Researcher: The target is a DoxX family protein from Nocardia: MHTRAKDLAYLSASGLLLTESVVGAYWDLARISHVRTAFEHLGYPMYFASILGAAKTAAVAAIVLPGQPRAEEWAYAGLTFVFAGAAASHLAVGDKPKAWVGPLVFAGLTLVSWRLRPPAGQRNPLALLRRPGRSA

The starting design is a 64-residue minibinder: PSDEEILELLFEVNVNPAFGDFDMEGFIELFLVAVEVVFGDDDDDEENEEALVAAMKKLAKKRR

The predicted pose of the binder on its target:
């Protein structure tokens, strides 16, 4: 049963993870100075930015396009590992918590979104916000 | 809160982490409330909704 709190948690988590993924994909593909600095710090080759940017783009497309339930599941798993991998990378190089807590929270929000997602075709924010709660 | 107020808040929450400073405390709080929503009792729906809105406001208001 979908309560209003579950719908709000879905919308907020989904908005955050998708916005981060879209912006991050653009930053990765463009190899902006912040990305170049981060990859050098983490020890990643720069071509990985293209791989990661393409992966994030594909995942966003799979989640937002209707009628693709298998692709959607794969995208959630992929983004979970992207965010968790970012946190693990920062831990591996000895970075302070301020560098890896954010990515870890994004991984958790991706799982929240996956767990709480409404049935396909019922994910419009306006429709969800106007849907009566059937708590009774 | 009205549907329009909640929708506006959702947009503000999404923009702040991507394009500006965000309140890490509010970000973590939003996540923790969301986790409680996943595992919590449906009878707490109004309390959880209020907690989510409060966390979103904290995260959005960090800028102004």
């Amino acid at each position: 049963m979908h309560t209003r709190a579950k719908d709000l948690a879905y919308l907020s988590a989904s908005g955050l993870l998708l916005t981060e993924s879209v912006v991050g994909a653009y930053w990765d593909l463009a190899r902006i100075s912040h990305v170049r600095t981060a990859f050098e710090h983490l020890g990643y080759p720069m071509y990985f930015a293209s791989i990661l940017g393409a992966a994030k783009t594909a995942a966003v497309a799979a989640i937002v396009l209707p009628g693709q339930p298998r692709a959607e599941e794969w995208a959630y798993a992929g983004l979970t590992f992207v965010f968790a991998g970012a946190a693990a990378s920062h831990l591996a190089v000895g970075d302070k918590p301020k560098a890896w807590v954010g990515p870890l929270v994004f991984a958790g929000l991706t799982l929240v979104s996956w767990r709480l997602r409404p049935p396909a075709g019922q994910r419009n924010p306006l429709a969800l916000l106007r849907r009566p709660g059937r708590s009774a | 809160p009205s549907d329009e107020e909640i929708l506006e808040l959702l947009f503000e929450v999404n923009v702040n982490p991507a394009f500006g400073d965000f309140d890490m405390e509010g970000f973590i709080e939003l996540f923790l409330v969301a986790v409680e929503v996943v595992f919590g009792d449906d009878d707490d729906d109004e309390e959880n909704e209020e907690a989510l809105v409060a966390a979103m406001k904290k995260l959005a208001k960090k800028r102004r």

Where do they meet?

Modeller: The binder's three helices cover a largely hydrophobic helical surface, including target Leu8, Leu16, Val105 and Phe106, bordered by target Arg4 and Lys6. All structures and binding effects here are predictions, not measurements.

Researcher: Binder Asn14 touches target Gly15 and hydrogen-bonds to Leu16's backbone, Phe27 covers target Gly102, Val105, Phe106 and Leu109, and Val35 grazes target Val112. Is binding lower or higher after N14M, F27L and V35L?

Modeller: Neither; predicted binding is essentially the same, so the start remains the running best. Met14 makes a backbone hydrogen bond with target Thr19. Leu27 keeps target Val105 and Phe106, which may suffice.

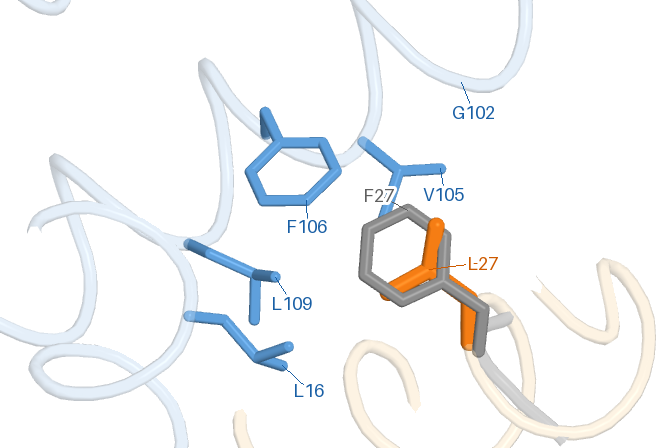
F27L near target Val105 and Phe106, with the old side chain gray, the new orange and target residues blue. In every panel, a dashed line is a polar contact in that particular model; the text follows the consensus of the predictions, so the two can differ.

Researcher: What do N14L and F27W, at two of those positions, do to engagement?

Modeller: They probably weaken it. No reliable pose emerges, but leucine lacks a hydrogen-bonding side chain, and tryptophan may be too bulky.

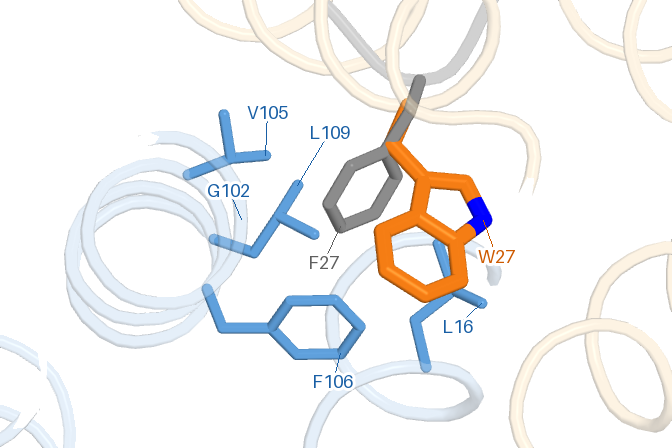
F27W near target Val105, Phe106 and Leu109.

Researcher: Binder Leu10 rests on target Leu11 and Ser12. Is the L10Q, N14L mutant a stronger or weaker candidate?

Modeller: Weaker, the prediction suggests, with no dependable placement. Both N14L mutants suffer, though neither isolates that edit.

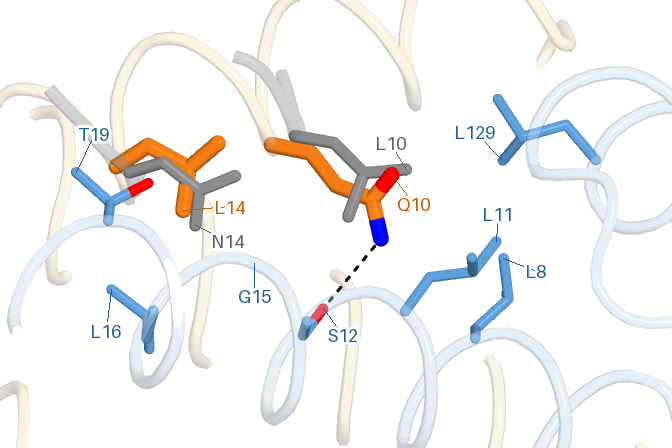
L10Q and N14L near target Leu11, Ser12 and Gly15.

Researcher: Binder Met56 only brushes target Ser12. Is binding lower or higher after M56L with N14Q?

Modeller: Essentially the same, as modelled. Gln14 keeps target Gly15 without the hydrogen bond, while Leu56 gains target Leu8, perhaps compensating.

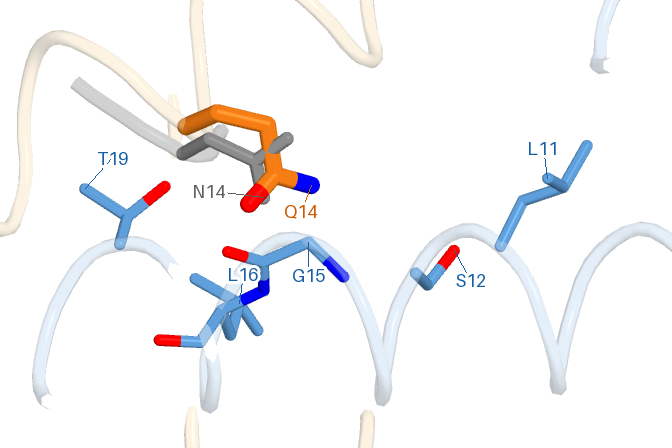
N14Q near target Gly15 and Leu16.

Researcher: Binder Ile6 touches target Leu129, and Asp45 hydrogen-bonds to target Thr3 and the backbone of Arg4 and Ala5. Predict the consequence of I6L, L10V and D45L.

Modeller: Probably weaker engagement. The pose is uncertain, but leucine cannot reproduce aspartate's hydrogen bonds, a plausible cost.

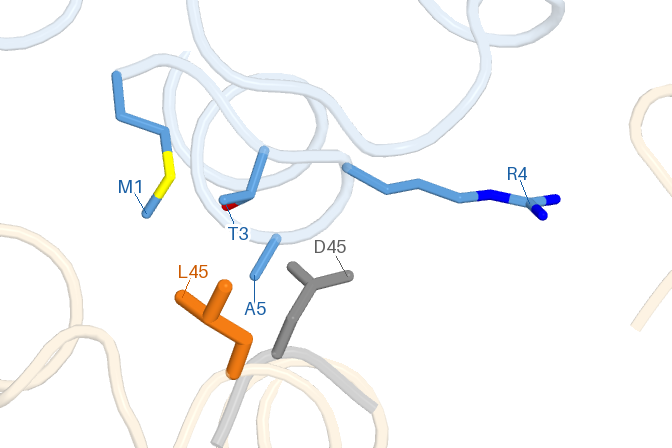
D45L near target Thr3, Arg4 and Ala5.

Researcher: Binder Val38 lies against target Val112 and Leu116. Would F27L with V38A be stronger or weaker?

Modeller: Neither; it is predicted to be equivalent. Ala38 retains both partners and adds a backbone hydrogen bond with target Arg115, so a smaller side chain seems tolerable.

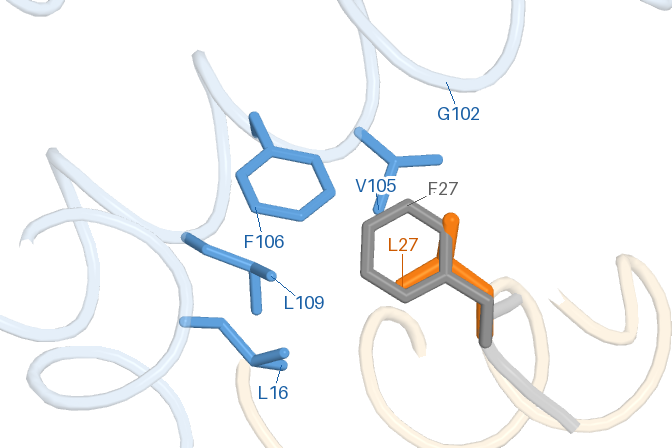
F27L near target Val105 and Phe106.

Researcher: Binder Leu30 touches target Ser12, while Asp42 and Glu49 form salt bridges with target Lys6 and Arg4, respectively. Is binding lower or higher after L30F, D42T and E49D?

Modeller: Far lower in the prediction, without a trustworthy pose. Removing one acid and shortening another may disrupt both bridges, and phenylalanine may crowd the target helix.

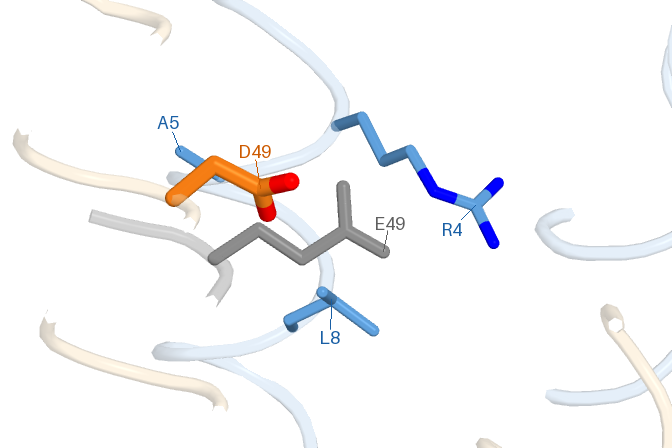
E49D near target Arg4, Ala5 and Leu8.

Researcher: Returning to binder Leu10, Asn14 and Val35, what do L10V, N14H and V35Y do?

Modeller: They probably weaken engagement greatly. No placement is reliable enough for contacts to explain why.

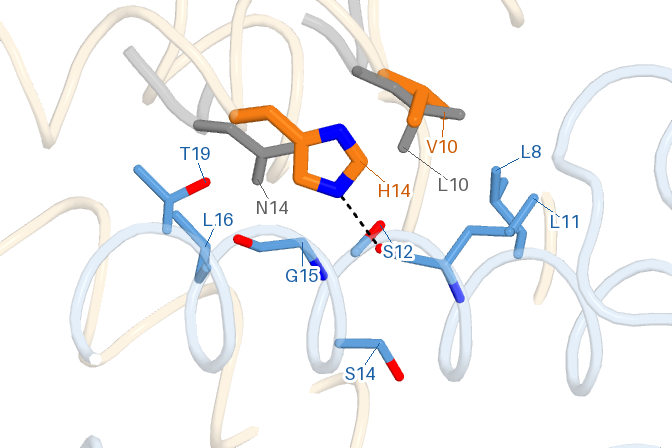
L10V and N14H near target Leu11, Ser12 and Gly15.

Researcher: Would F27I with E49Q, which removes an acid facing target Arg4, be stronger or weaker?

Modeller: Equivalent, by prediction, so the start is still the running best. Ile27 keeps only target Phe106. Gln49 lies against target Arg4, Ala5 and Leu8, possibly offsetting the lost bridge.

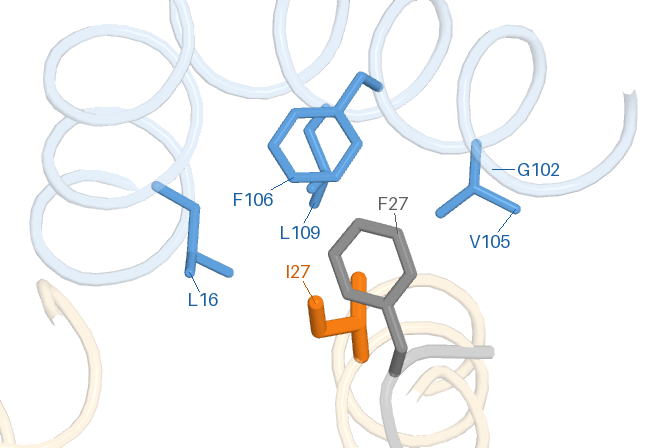
F27I near target Val105 and Phe106.

Researcher: Binder Asp3 pairs with target Arg4 and touches Leu129; binder Pro17 touches target Leu16. Is binding lower or higher after D3P and P17I?

Modeller: Predicted binding is far higher, and this becomes the running best. Pro3 meets target Leu129 and Arg130, Ile17 spans target Leu16 and Thr19, and Asn14 gains a hydrogen bond to that threonine. Proline generally suits a helix's beginning better than its later turns, and isoleucine offers more hydrophobic surface, so either edit could contribute.

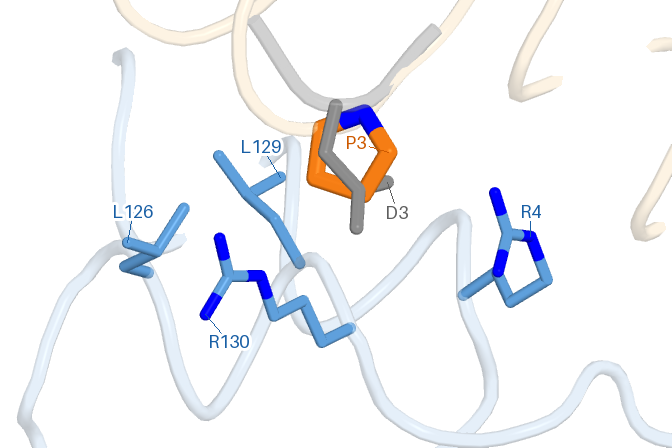
D3P near target Arg4, Leu129 and Arg130.

Researcher: Binder Leu52 contacts target Ala5, Leu8 and Ala9, while binder Asp43, in a loop, has no regular partner. Predict the consequence of I17V, D43F and L52V.

Modeller: Probably weaker engagement. Val17 keeps its partners and Phe43 finds none, but Val52 retains only target Leu8, suggesting it is too short.

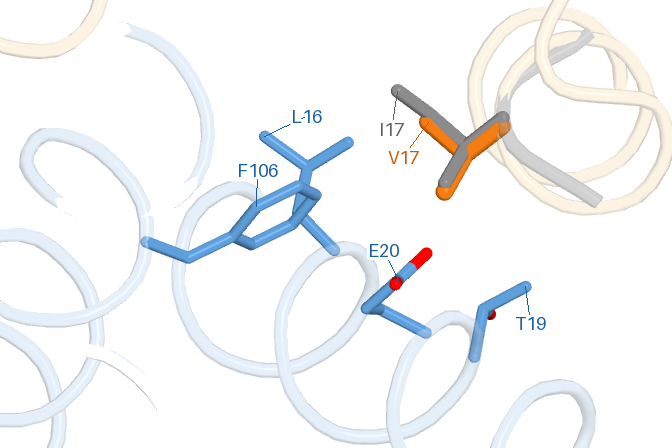
I17V near target Leu16 and Thr19.

Researcher: Binder Asp42 touches target Thr3 besides pairing with Lys6. Is the N14Q, D42I mutant stronger or weaker?

Modeller: Weaker, as computed. Gln14 loses both hydrogen bonds and Ile42 loses the salt bridge; either loss could matter.

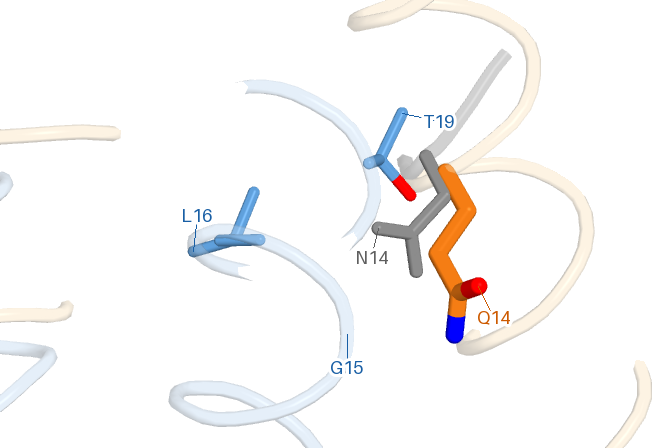
N14Q near target Gly15, Leu16 and Thr19.

Researcher: Binder Ile6 still touches target Leu129, Phe27 now also reaches target Leu16, and Met56 meets target Leu8. Is binding lower or higher after I6K, F27L and M56L?

Modeller: Higher in the prediction, so all three join the running best. Lys6 keeps target Leu129 but approaches the like-charged Arg4. Leu27 holds target Val105 and Phe106, Leu56 keeps target Leu8, and binder Met24 regains target Gly102. These contacts do not clearly explain the gain.

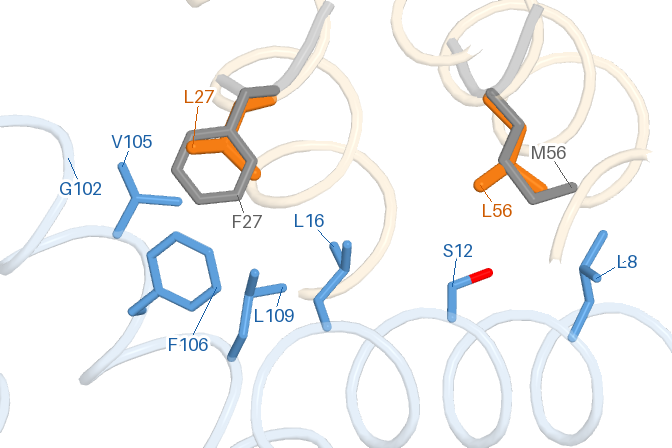
F27L and M56L near target Leu8, Val105 and Phe106.

Researcher: Binder Glu4 pairs with target Arg130, Ala18 grazes target Thr19, Val23 and Trp27, and Ala34 touches target Val112. What follows from E4Y, A18S and A34L?

Modeller: Probably weaker engagement. Tyr4 trades the salt bridge for a hydrogen bond and contact with target Leu126, and Ser18 only grazes target Thr19. Leu34 adds target Ala9, but binder positions 17, 27 and 30 lose contacts, perhaps because the added bulk shifts the helices.

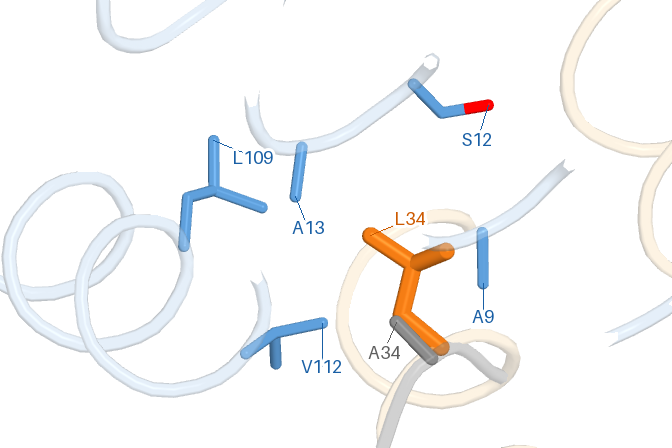
A34L near target Ala9 and Val112.

Researcher: Would L27A, V38E and D42E, facing target Phe106, Leu116 and Lys6 respectively, make a stronger or weaker candidate?

Modeller: Much weaker, by prediction. Glu42 preserves its salt bridge, and Glu38 forms one with target Arg115 but leaves Val112 and Leu116. Ala27 scarcely reaches target Val105. Lost hydrophobic packing probably outweighs the new charge pair.

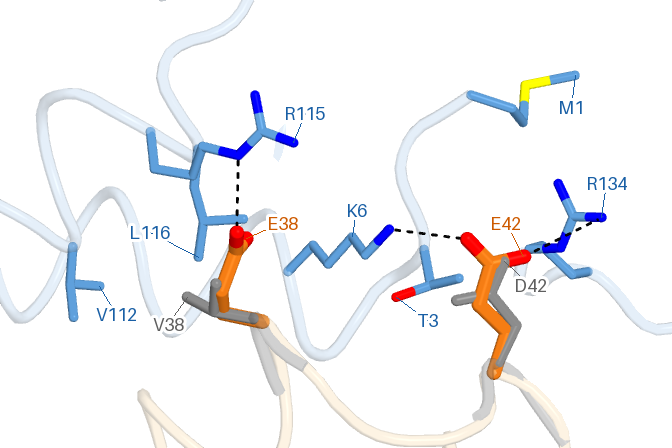
V38E and D42E near target Lys6, Val112 and Arg115.

Researcher: Binder Ile28 touches target Val101, and Leu56 touches target Leu8. Is binding lower or higher after I28W and L56W?

Modeller: Lower, as modelled. Trp28 moves to target Val105, and Trp56 hydrogen-bonds to target Ser12, which binder Leu10 no longer touches. The large rings may displace neighbouring packing.

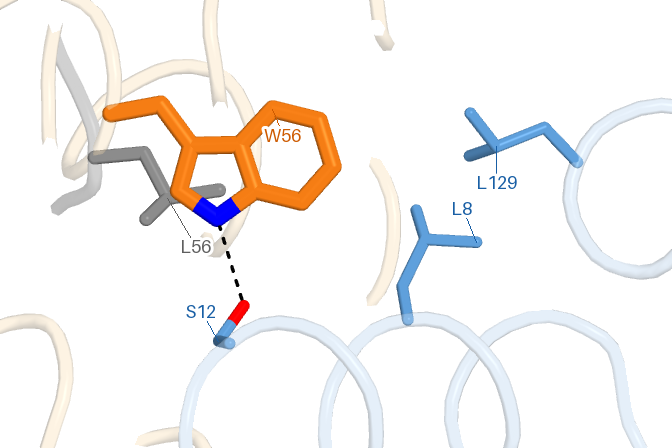
L56W near target Leu8 and Ser12.

Researcher: Binder Ile17 now spans target Leu16, Thr19 and Phe106, while Phe31 covers target Val105, Gly108 and Leu109. Predict the consequence of I17P and F31H.

Modeller: Probably far weaker engagement. Pro17 makes no lasting contact, and binder Asn14 loses its hydrogen bond to target Leu16. His31 keeps its partners, but a polar ring may suit that hydrophobic patch poorly.

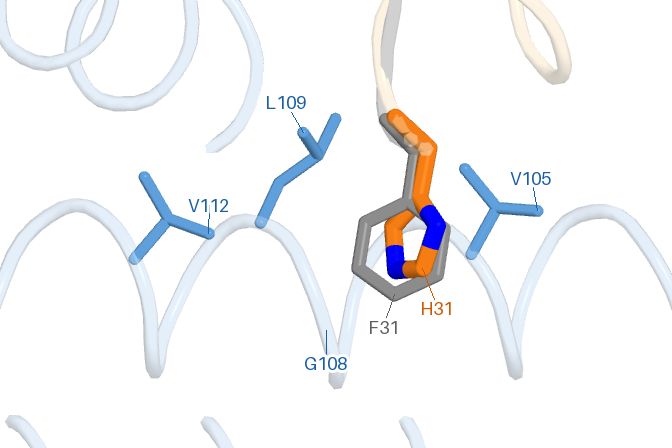
F31H near target Val105, Gly108 and Leu109.

Researcher: Which design is best overall?

Modeller: The one carrying D3P, I6K, P17I, F27L and M56L, predicted to bind far better than the start: PSPEEKLELLFEVNVNIAFGDFDMEGLIELFLVAVEVVFGDDDDDEENEEALVAALKKLAKKRR

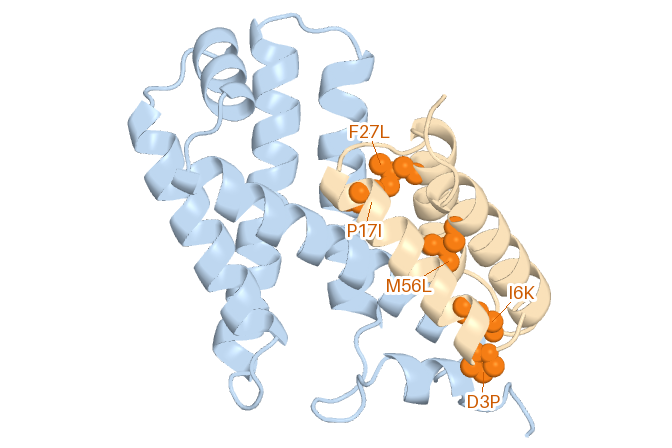
The final complex, with the target pale blue, the binder pale orange and changed side chains as orange spheres.

Researcher: What does this target want from a binder?

Modeller: The predictions favor a closely fitted hydrophobic face: binder Ile17 against target Leu16 and Thr19, binder Leu27 and Phe31 around target Val105, and binder leucines 10, 52 and 56 around target Leu8. Small nonpolar side chains at binder 34 and 38 suit target Val112, and binder Pro3 fits beside target Leu129.

They also favor keeping the hydrogen bonds of binder Asn14 and Asp45, and acids at binder 4 and 42 facing target Arg130 and Lys6. They lean against proline at binder 17, polar groups at 31 or 38, very short side chains at 27, shortening 52, and tryptophan at 27, 28 or 56. Every mutant combines edits, so each single-position preference is an inference.